# Mutations at the interface of a minibinder and a fungal PRELI/MSF1 domain

The target was a PRELI/MSF1 domain-containing protein from the fungus Hymenoscyphus.

Target sequence: MKVFSNEETFDYSWEEVSTANWRKYCPWNDKSTHVIAVDTLSRHVDTKTGILRTERLITCKQSAPKWLSSLFGASDTSHVFETSYVDPESKKVTMVSQNLTWSNILSVRESVVYQPLSATRTQFKQDAKVTALCGGWQKVKTAVEDNAVKTFKENAIKGKEGFEAVLEMSRRVFSEERQREQEKMAAS

The starting design was a helical minibinder of 65 residues.

Starting sequence: MLSREEAMQVIIFALRLMGIDLNSEEAKEYVEAVKEYLESKGGDVGFDDLLDFVQREYEKRRERQ

Backbone model:
């Protein structure tokens, strides 16, 4: 079993982060190149809690070493199930994901939390657990886990960069709209 | 795509997310703006379209305080 933890600060308000969450996979995201398809399976606001719950099936490029493909079968793609929760009451965005591809031999679970740190900054906390479920020798289990951690880290960097691109474009678009609105009011 | 009830839940969610008091006159202005938007589209508005509309209204108004 391997555990990964990361904490970072985004120089964006929680409001910016939370509203960008529903645009995370929009065309402004040109950095998550490992993602080839996103299907929203459900999305609704819970009437009791006010929490927006979204379930997504994410299809990614599969890039496994030959030795791993030979042992467990080749696949062109992998599938990840992501559930997100946007809670305006507690000011918390939570995202939980798990692999569906090779789930009988490998478990990859991720939890991401966004919370306000200040009026202009948001804290990002990321935790992942990678566990080989395959039988056999400990060297094989360790090698499966090490490869999965490497792939997870590479994809996490792309995912973070993609979300940052959405945040940057969102800020630019709304700054330009505010400027146009101010000019319109001054001219009237 | 969205029922009237679903649209109201989306508006409430968005207003809470943006820190707007649901009992305020400002919140009523958003609801009226959304009603006009929905009418202009003949009710053919999806979840993401409505969220985007409310956010754009918020960004237009934040400099008026």
């Amino acid at each position: 079993m391997k555990v990964f933890s990361n904490e970072e600060t985004f120089d964006y308000s929680w409001e910016e982060v939370s509203t960008a969450n529903w645009r995370k996979y929009c065309p402004w995201n040109d950095k998550s190149t490992h993602v080839i398809a996103v299907d929203t399976l459900s999305r609704h606001v819970d009437t009791k809690t006010g929490i927006l719950r979204t379930e997504r099936l994410i299809t990614c490029k599969q890039s496994a070493p030959k030795w791993l493909s030979s042992l467990f079968g080749a696949s062109d793609t992998s599938h990840v199930f992501e559930t997100s929760y946007v809670d305006p009451e507690s000011k918390k965005v939570t995202m939980v994901s798990q692999n569906l591809t090779w789930s009988n031999i490998l478990s990859v679970r991720e939890s991401v939390v966004y919370q306000p740190l200040s009026a202009t900054r948001t804290q990002f906390k990321q935790d992942a657990k990678v566990t080989a479920l395959c039988g056999g020798w400990q060297k094989v289990k360790t090698a499966v886990e090490d490869n999965a951690v490497k792939t997870f880290k590479e994809n996490a960097i792309k995912g973070k960069e993609g979300f940052e691109a959405v945040l940057e474009m969102s800020r630019r678009v709304f700054s330009e709209e505010r400027q146009r609105e101010q000019e319109k009011m001054a001219a009237s | 795509m969205l029922s009237r009830e679903e649209a109201m839940q989306v508006i409430i969610f968005a207003l809470r997310l943006m820190g707007i008091d649901l009992n305020s006159e400002e919140a009523k202005e958003y609801v009226e703006a959304v009603k006009e938007y929905l009418e202009s589209k003949g009710g053919d508005v999806g979840f993401d379209d409505l969220l985007d509309f409310v956010q754009r209204e918020y960004e237009k108004r934040r400099e008026r305080q």

The site combined a largely nonpolar patch (target Trp22, Val45, Leu52, Val86 and Pro88), a polar stretch (Thr19 and Arg23) and a helix bearing Phe174, Glu177 and Arg178. The binder met it with helices 1 and 3. All structures, and all judgments of whether a mutation strengthened, weakened or preserved binding, came from computation rather than measurement. Each variant was built on and compared with the baseline, the best design up to that point.

## The middle and end of helix 3

The Glu63→Ala variant was predicted to engage the target more strongly. Binder Glu63 had formed a salt bridge with target Arg178. Alanine gave up that bridge but still touched Arg178 and also met Glu181 and Gln182. Binder Arg64 gained contact with target Glu181 and Met185, while binder Phe47 lost target Val45. The small, neutral side chain may have let the end of the helix settle against the target. This variant became the baseline.

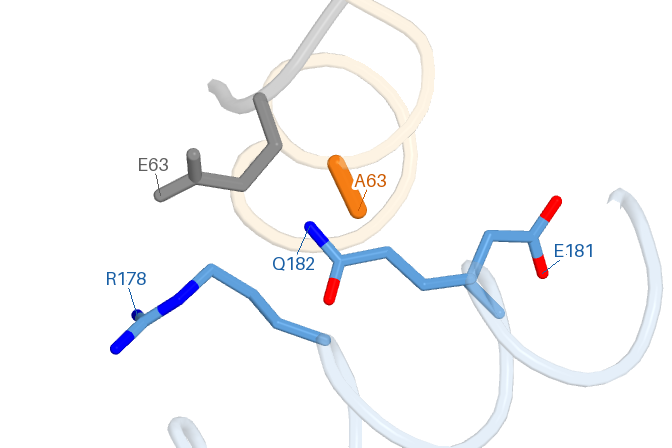
Glu63→Ala beside target Arg178, Glu181 and Gln182, with the old side chain in gray, the new one in orange and target residues in blue. The close-ups each come from a single predicted structure, whose polar contacts are dashed; the discussion ignores those that don't recur across predictions.

For Gln55→Asp/Ala63→His, the model indicated severely impaired binding, with no reliable placement of the binder. Binder Gln55 had hydrogen-bonded to target Arg23 and touched Thr19 and Phe174. Aspartate may have been too short to do the same, or histidine too bulky for the space alanine had occupied, but the two effects could not be separated. Neither mutation was kept.

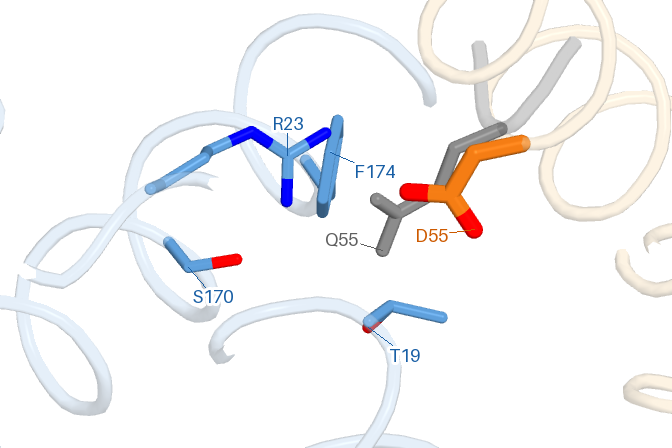
Gln55→Asp with target Thr19, Arg23, Ser170 and Phe174.

## Around target Trp22 and Leu52

Carrying Phe47→Tyr, the binder was predicted to bind about as well as the baseline. Both rings lay against target Arg43 and Leu52, so the added hydroxyl appeared to be tolerated without finding a partner. Phe47 was retained.

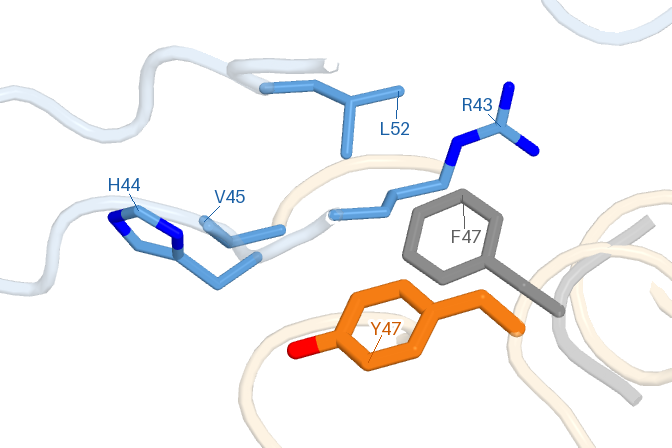
Phe47→Tyr with target Arg43, His44, Val45 and Leu52.

The Phe13→Met variant bound less strongly than the baseline in the model. On helix 1, binder Phe13 had spanned target Trp22, Val45, Leu52, Val86 and Pro88. Methionine reached only Val45 and Leu52, although binder Leu17 picked up Val86. A slender, flexible chain probably covered this nonpolar patch less well than a flat ring. The baseline was unchanged.

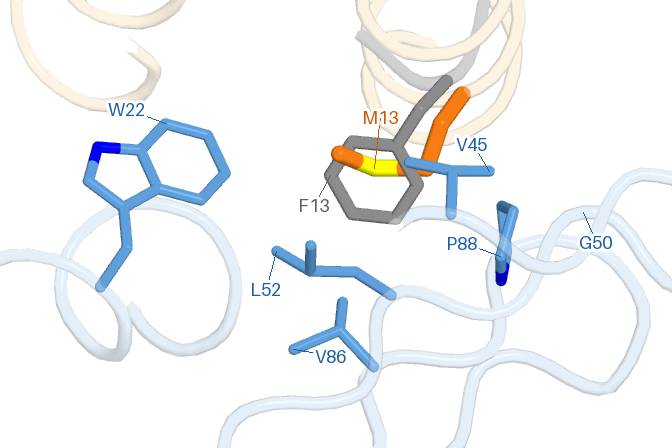
Phe13→Met among target Trp22, Val45, Leu52, Val86 and Pro88.

As a result of Leu51→Ile, predicted affinity roughly held. Either isomer rested against target Trp22. Binder Phe47 gained contact with that tryptophan, and binder Gln55 lost its packing against target Thr19. Moving the branch point of an equally sized side chain seemed to matter little, and Leu51 stayed.

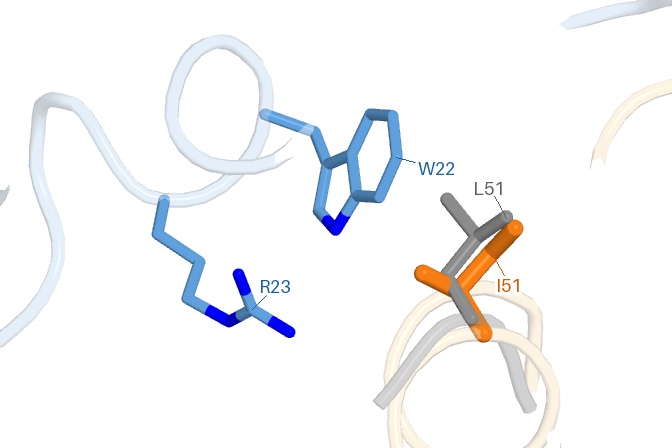
Leu51→Ile next to target Trp22 and Arg23.

## Helix 3 along target Phe174 and Thr19

The Arg56→Tyr/Lys60→Arg variant was expected to engage the target more tightly. Binder Arg56 had touched target Phe174 and formed a salt bridge with Glu177, but it also lay near the like-charged Arg180. Tyrosine lay against Val173, Phe174 and Glu177. At binder position 60, arginine kept the lysine's contacts with target Glu177 and Glu181, including the salt bridge to Glu177. Broader nonpolar contact and relief of charge repulsion were plausible explanations, though neither mutation was tested alone. Both were carried forward.

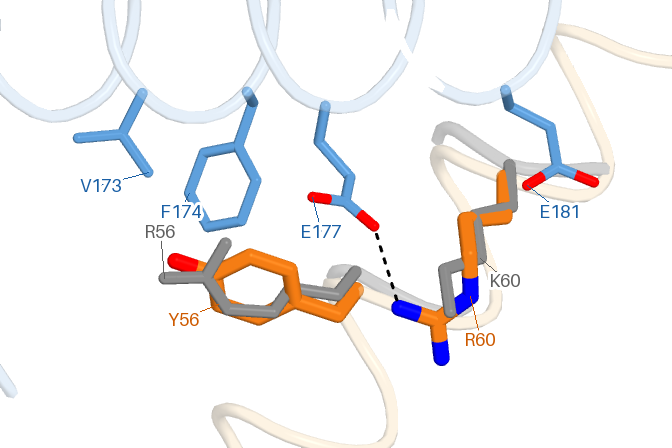
Arg56→Tyr/Lys60→Arg facing target Val173, Phe174, Glu177 and Glu181.

For Leu51→Phe, the model indicated improved binding. Leucine had touched only target Trp22, whereas phenylalanine also reached Thr19. Contacts around the tryptophan were redistributed: binder Phe47 and Asp48 now met it, Phe13 and Leu17 no longer did, and Asp52 lost its hydrogen bond to it. Binder Leu17 also gained target Val86. The ring probably filled space that leucine and isoleucine had left open. This variant became the baseline.

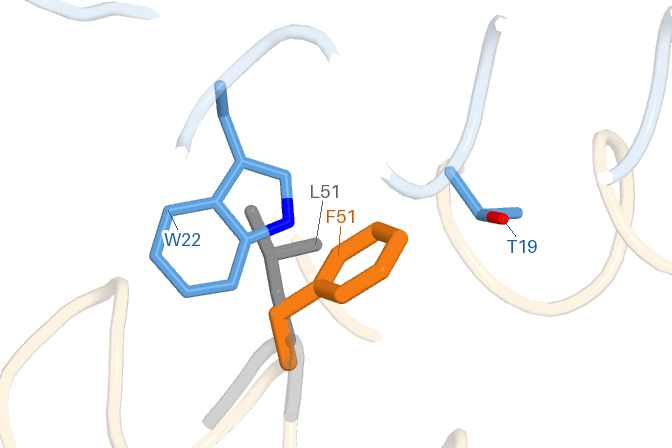
Leu51→Phe with target Thr19 and Trp22.

Carrying Glu59→Met, the binder was predicted to be greatly weakened. Binder Glu59 had touched target Phe174 and formed a salt bridge with Arg178. Methionine kept Phe174 and met Glu177 but could not replace the charge pairing. Binder Tyr56 gained a hydrogen bond to target Glu177 and lost Val173. On helix 1, Arg16 lost a salt bridge to target Glu89, and Leu17 lost Val86. With Glu63 already gone, Glu59 may have been the remaining counter-charge that Arg178 needed, and it was retained.

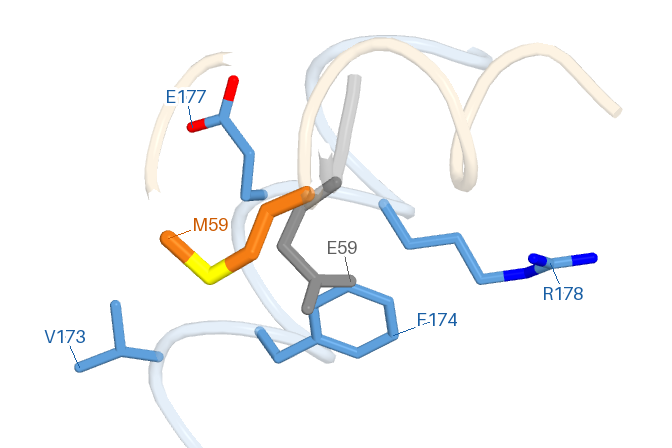
Glu59→Met with target Val173, Phe174, Glu177 and Arg178.

The Gln55→Asn variant was computed to bind far less strongly than the baseline and could not be positioned with confidence. Binder Gln55 had hydrogen-bonded to target Thr19 and Arg23 while touching Phe174. Asparagine offers the same amide on a chain one carbon shorter, which suggested that reach mattered here. The mutation was discarded.

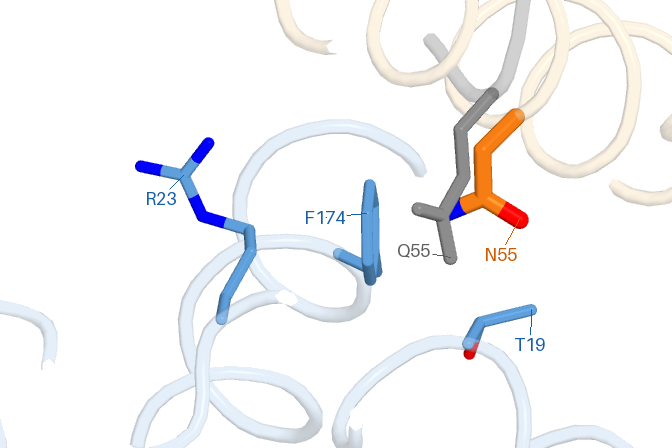
Gln55→Asn with target Thr19, Arg23 and Phe174.

## Helix 2

As a result of Ala33→Glu, predicted affinity increased. Neither residue made a persistent contact with the target, so the contacts did not explain the result. An effect on the binder's own fold or overall charge was possible but unconfirmed. The mutation entered the baseline.

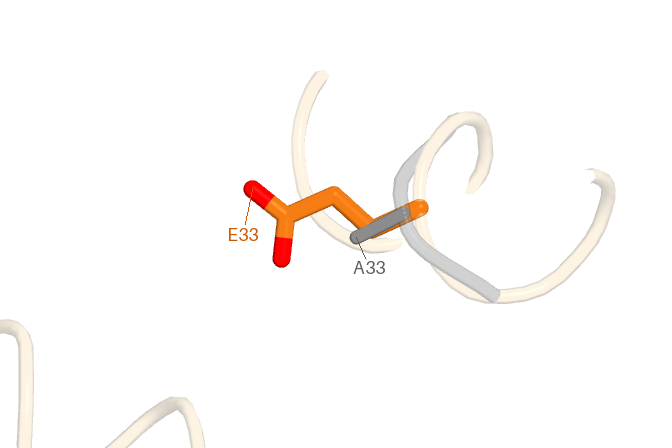
Ala33→Glu on the binder, with no target residue near enough to be drawn.

## Helix 1 and the middle of helix 3

The Phe13→Tyr variant was predicted to engage the target much more weakly. Tyrosine kept the phenylalanine's contacts with target Val45, Val86 and Pro88 but lost Leu52, and the binder shifted. Binder Gln9 and Arg16 formed hydrogen bonds to the backbone of target Val45 and Lys48, respectively, and Ile12 replaced Gln9 against target Thr47. Binder Arg16 and Leu17 lost target Pro88 and Ser18, respectively. The hydroxyl tolerated at binder position 47 probably fitted poorly in this nonpolar patch. Phe13 was retained.

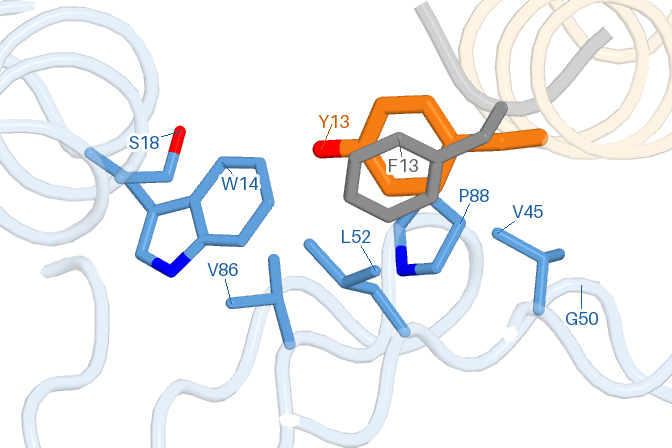
Phe13→Tyr with target Trp14, Ser18, Val45, Leu52, Val86 and Pro88.

For Gln55→Leu, the model indicated strongly impaired binding. Leucine touched target Thr19 and Trp22, but it could not form the glutamine's hydrogen bonds to Thr19 and Arg23, and it lost Phe174. The binder moved, and its Leu17 lost target Ser18, Thr19 and Val86. New interactions by binder Ile12, Phe51 and Asp52 evidently did not compensate. Together with the asparagine result, this suggested that the position needed both length and a polar tip. Gln55 stayed.

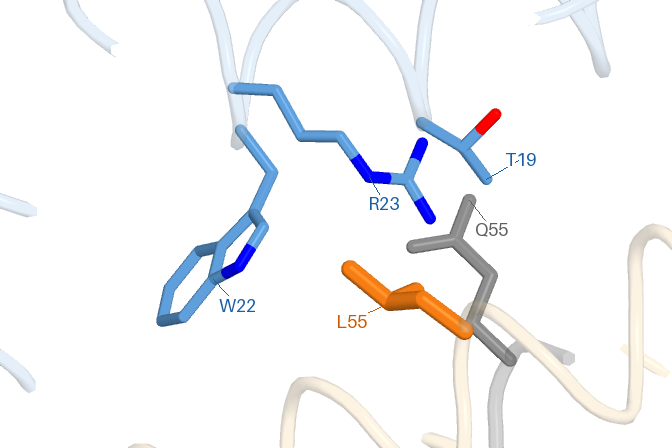
Gln55→Leu with target Thr19, Trp22 and Arg23, the old binder superimposed on the new pose.

Carrying Phe13→Trp, the binder was expected to bind far more weakly, and no dependable complex emerged. The larger indole may not have fitted among target Val45, Leu52, Val86 and Pro88, where phenylalanine had sat. The baseline was unchanged.

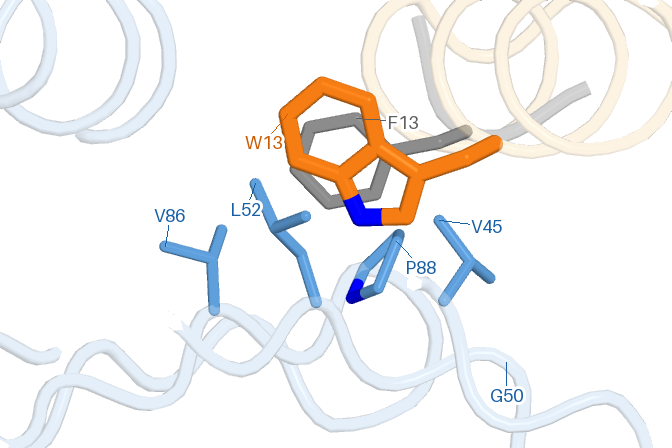
Phe13→Trp among target Val45, Leu52, Val86 and Pro88.

The Arg16→Met variant bound much less strongly than the baseline in the model, which left its placement uncertain. Binder Arg16 had lain along target Pro88 and formed a salt bridge with Glu89. Methionine offers a long nonpolar chain but no charge, so the bridge may have helped to anchor helix 1. Arg16 was kept.

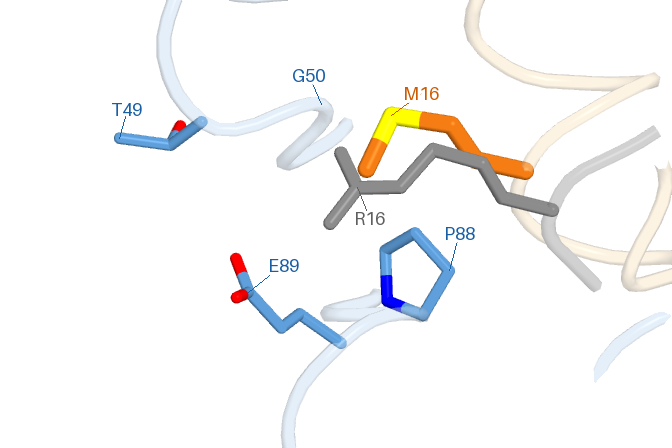
Arg16→Met near target Thr49, Gly50, Pro88 and Glu89.

As a result of Phe51→Ser, predicted affinity fell sharply, and the binder had no well-defined position. Small, polar serine probably left a gap where the ring had covered target Thr19 and Trp22. This fitted the ordering at that position, with phenylalanine ahead of leucine and isoleucine, and serine last. Phe51 was retained.

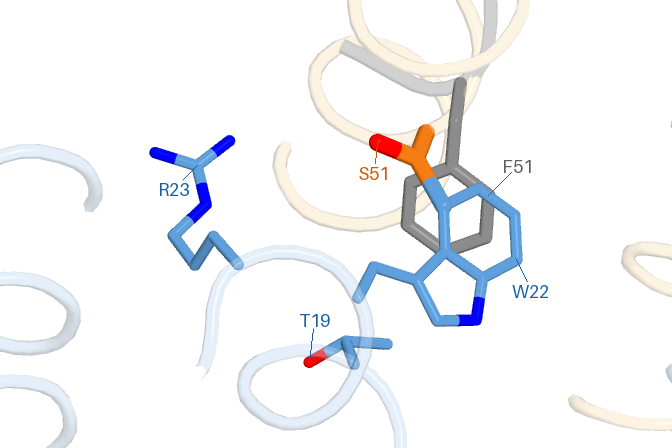
Phe51→Ser with target Thr19, Trp22 and Arg23.

## What the predictions favored

The best design overall carried Ala33→Glu/Leu51→Phe/Arg56→Tyr/Lys60→Arg/Glu63→Ala. It was predicted to bind far better than the starting design, with a confidently modelled interface.

Final sequence: MLSREEAMQVIIFALRLMGIDLNSEEAKEYVEEVKEYLESKGGDVGFDDLFDFVQYEYERRRARQ

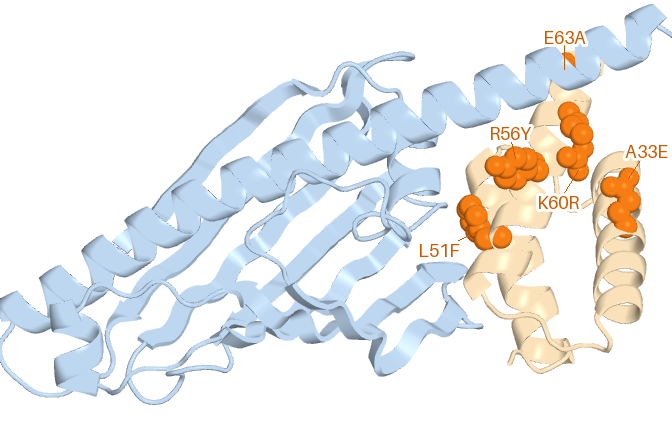
The whole final complex, with the target in pale blue, the binder in pale orange and side chains that differ from the start as orange spheres.

The predictions favored phenylalanine at binder position 13, against target Val45, Leu52, Val86 and Pro88, and at position 51, against Thr19 and Trp22. Position 47 accepted phenylalanine or tyrosine. Among polar residues, they favored binder Gln55 for hydrogen bonds to target Thr19 and Arg23, binder Arg16 opposite Glu89, and binder Glu59 opposite Arg178. Along the target helix bearing Phe174, they preferred Tyr56 and Arg60 as a pair and a small alanine at binder position 63. Binder Glu33 was also favored, for no reason visible at the interface.

The changes to avoid, by these predictions, were a slimmer, bulkier or hydroxylated side chain at binder position 13, a small polar one at 51, a shorter or nonpolar one at 55, and loss of the charge at 16 or 59.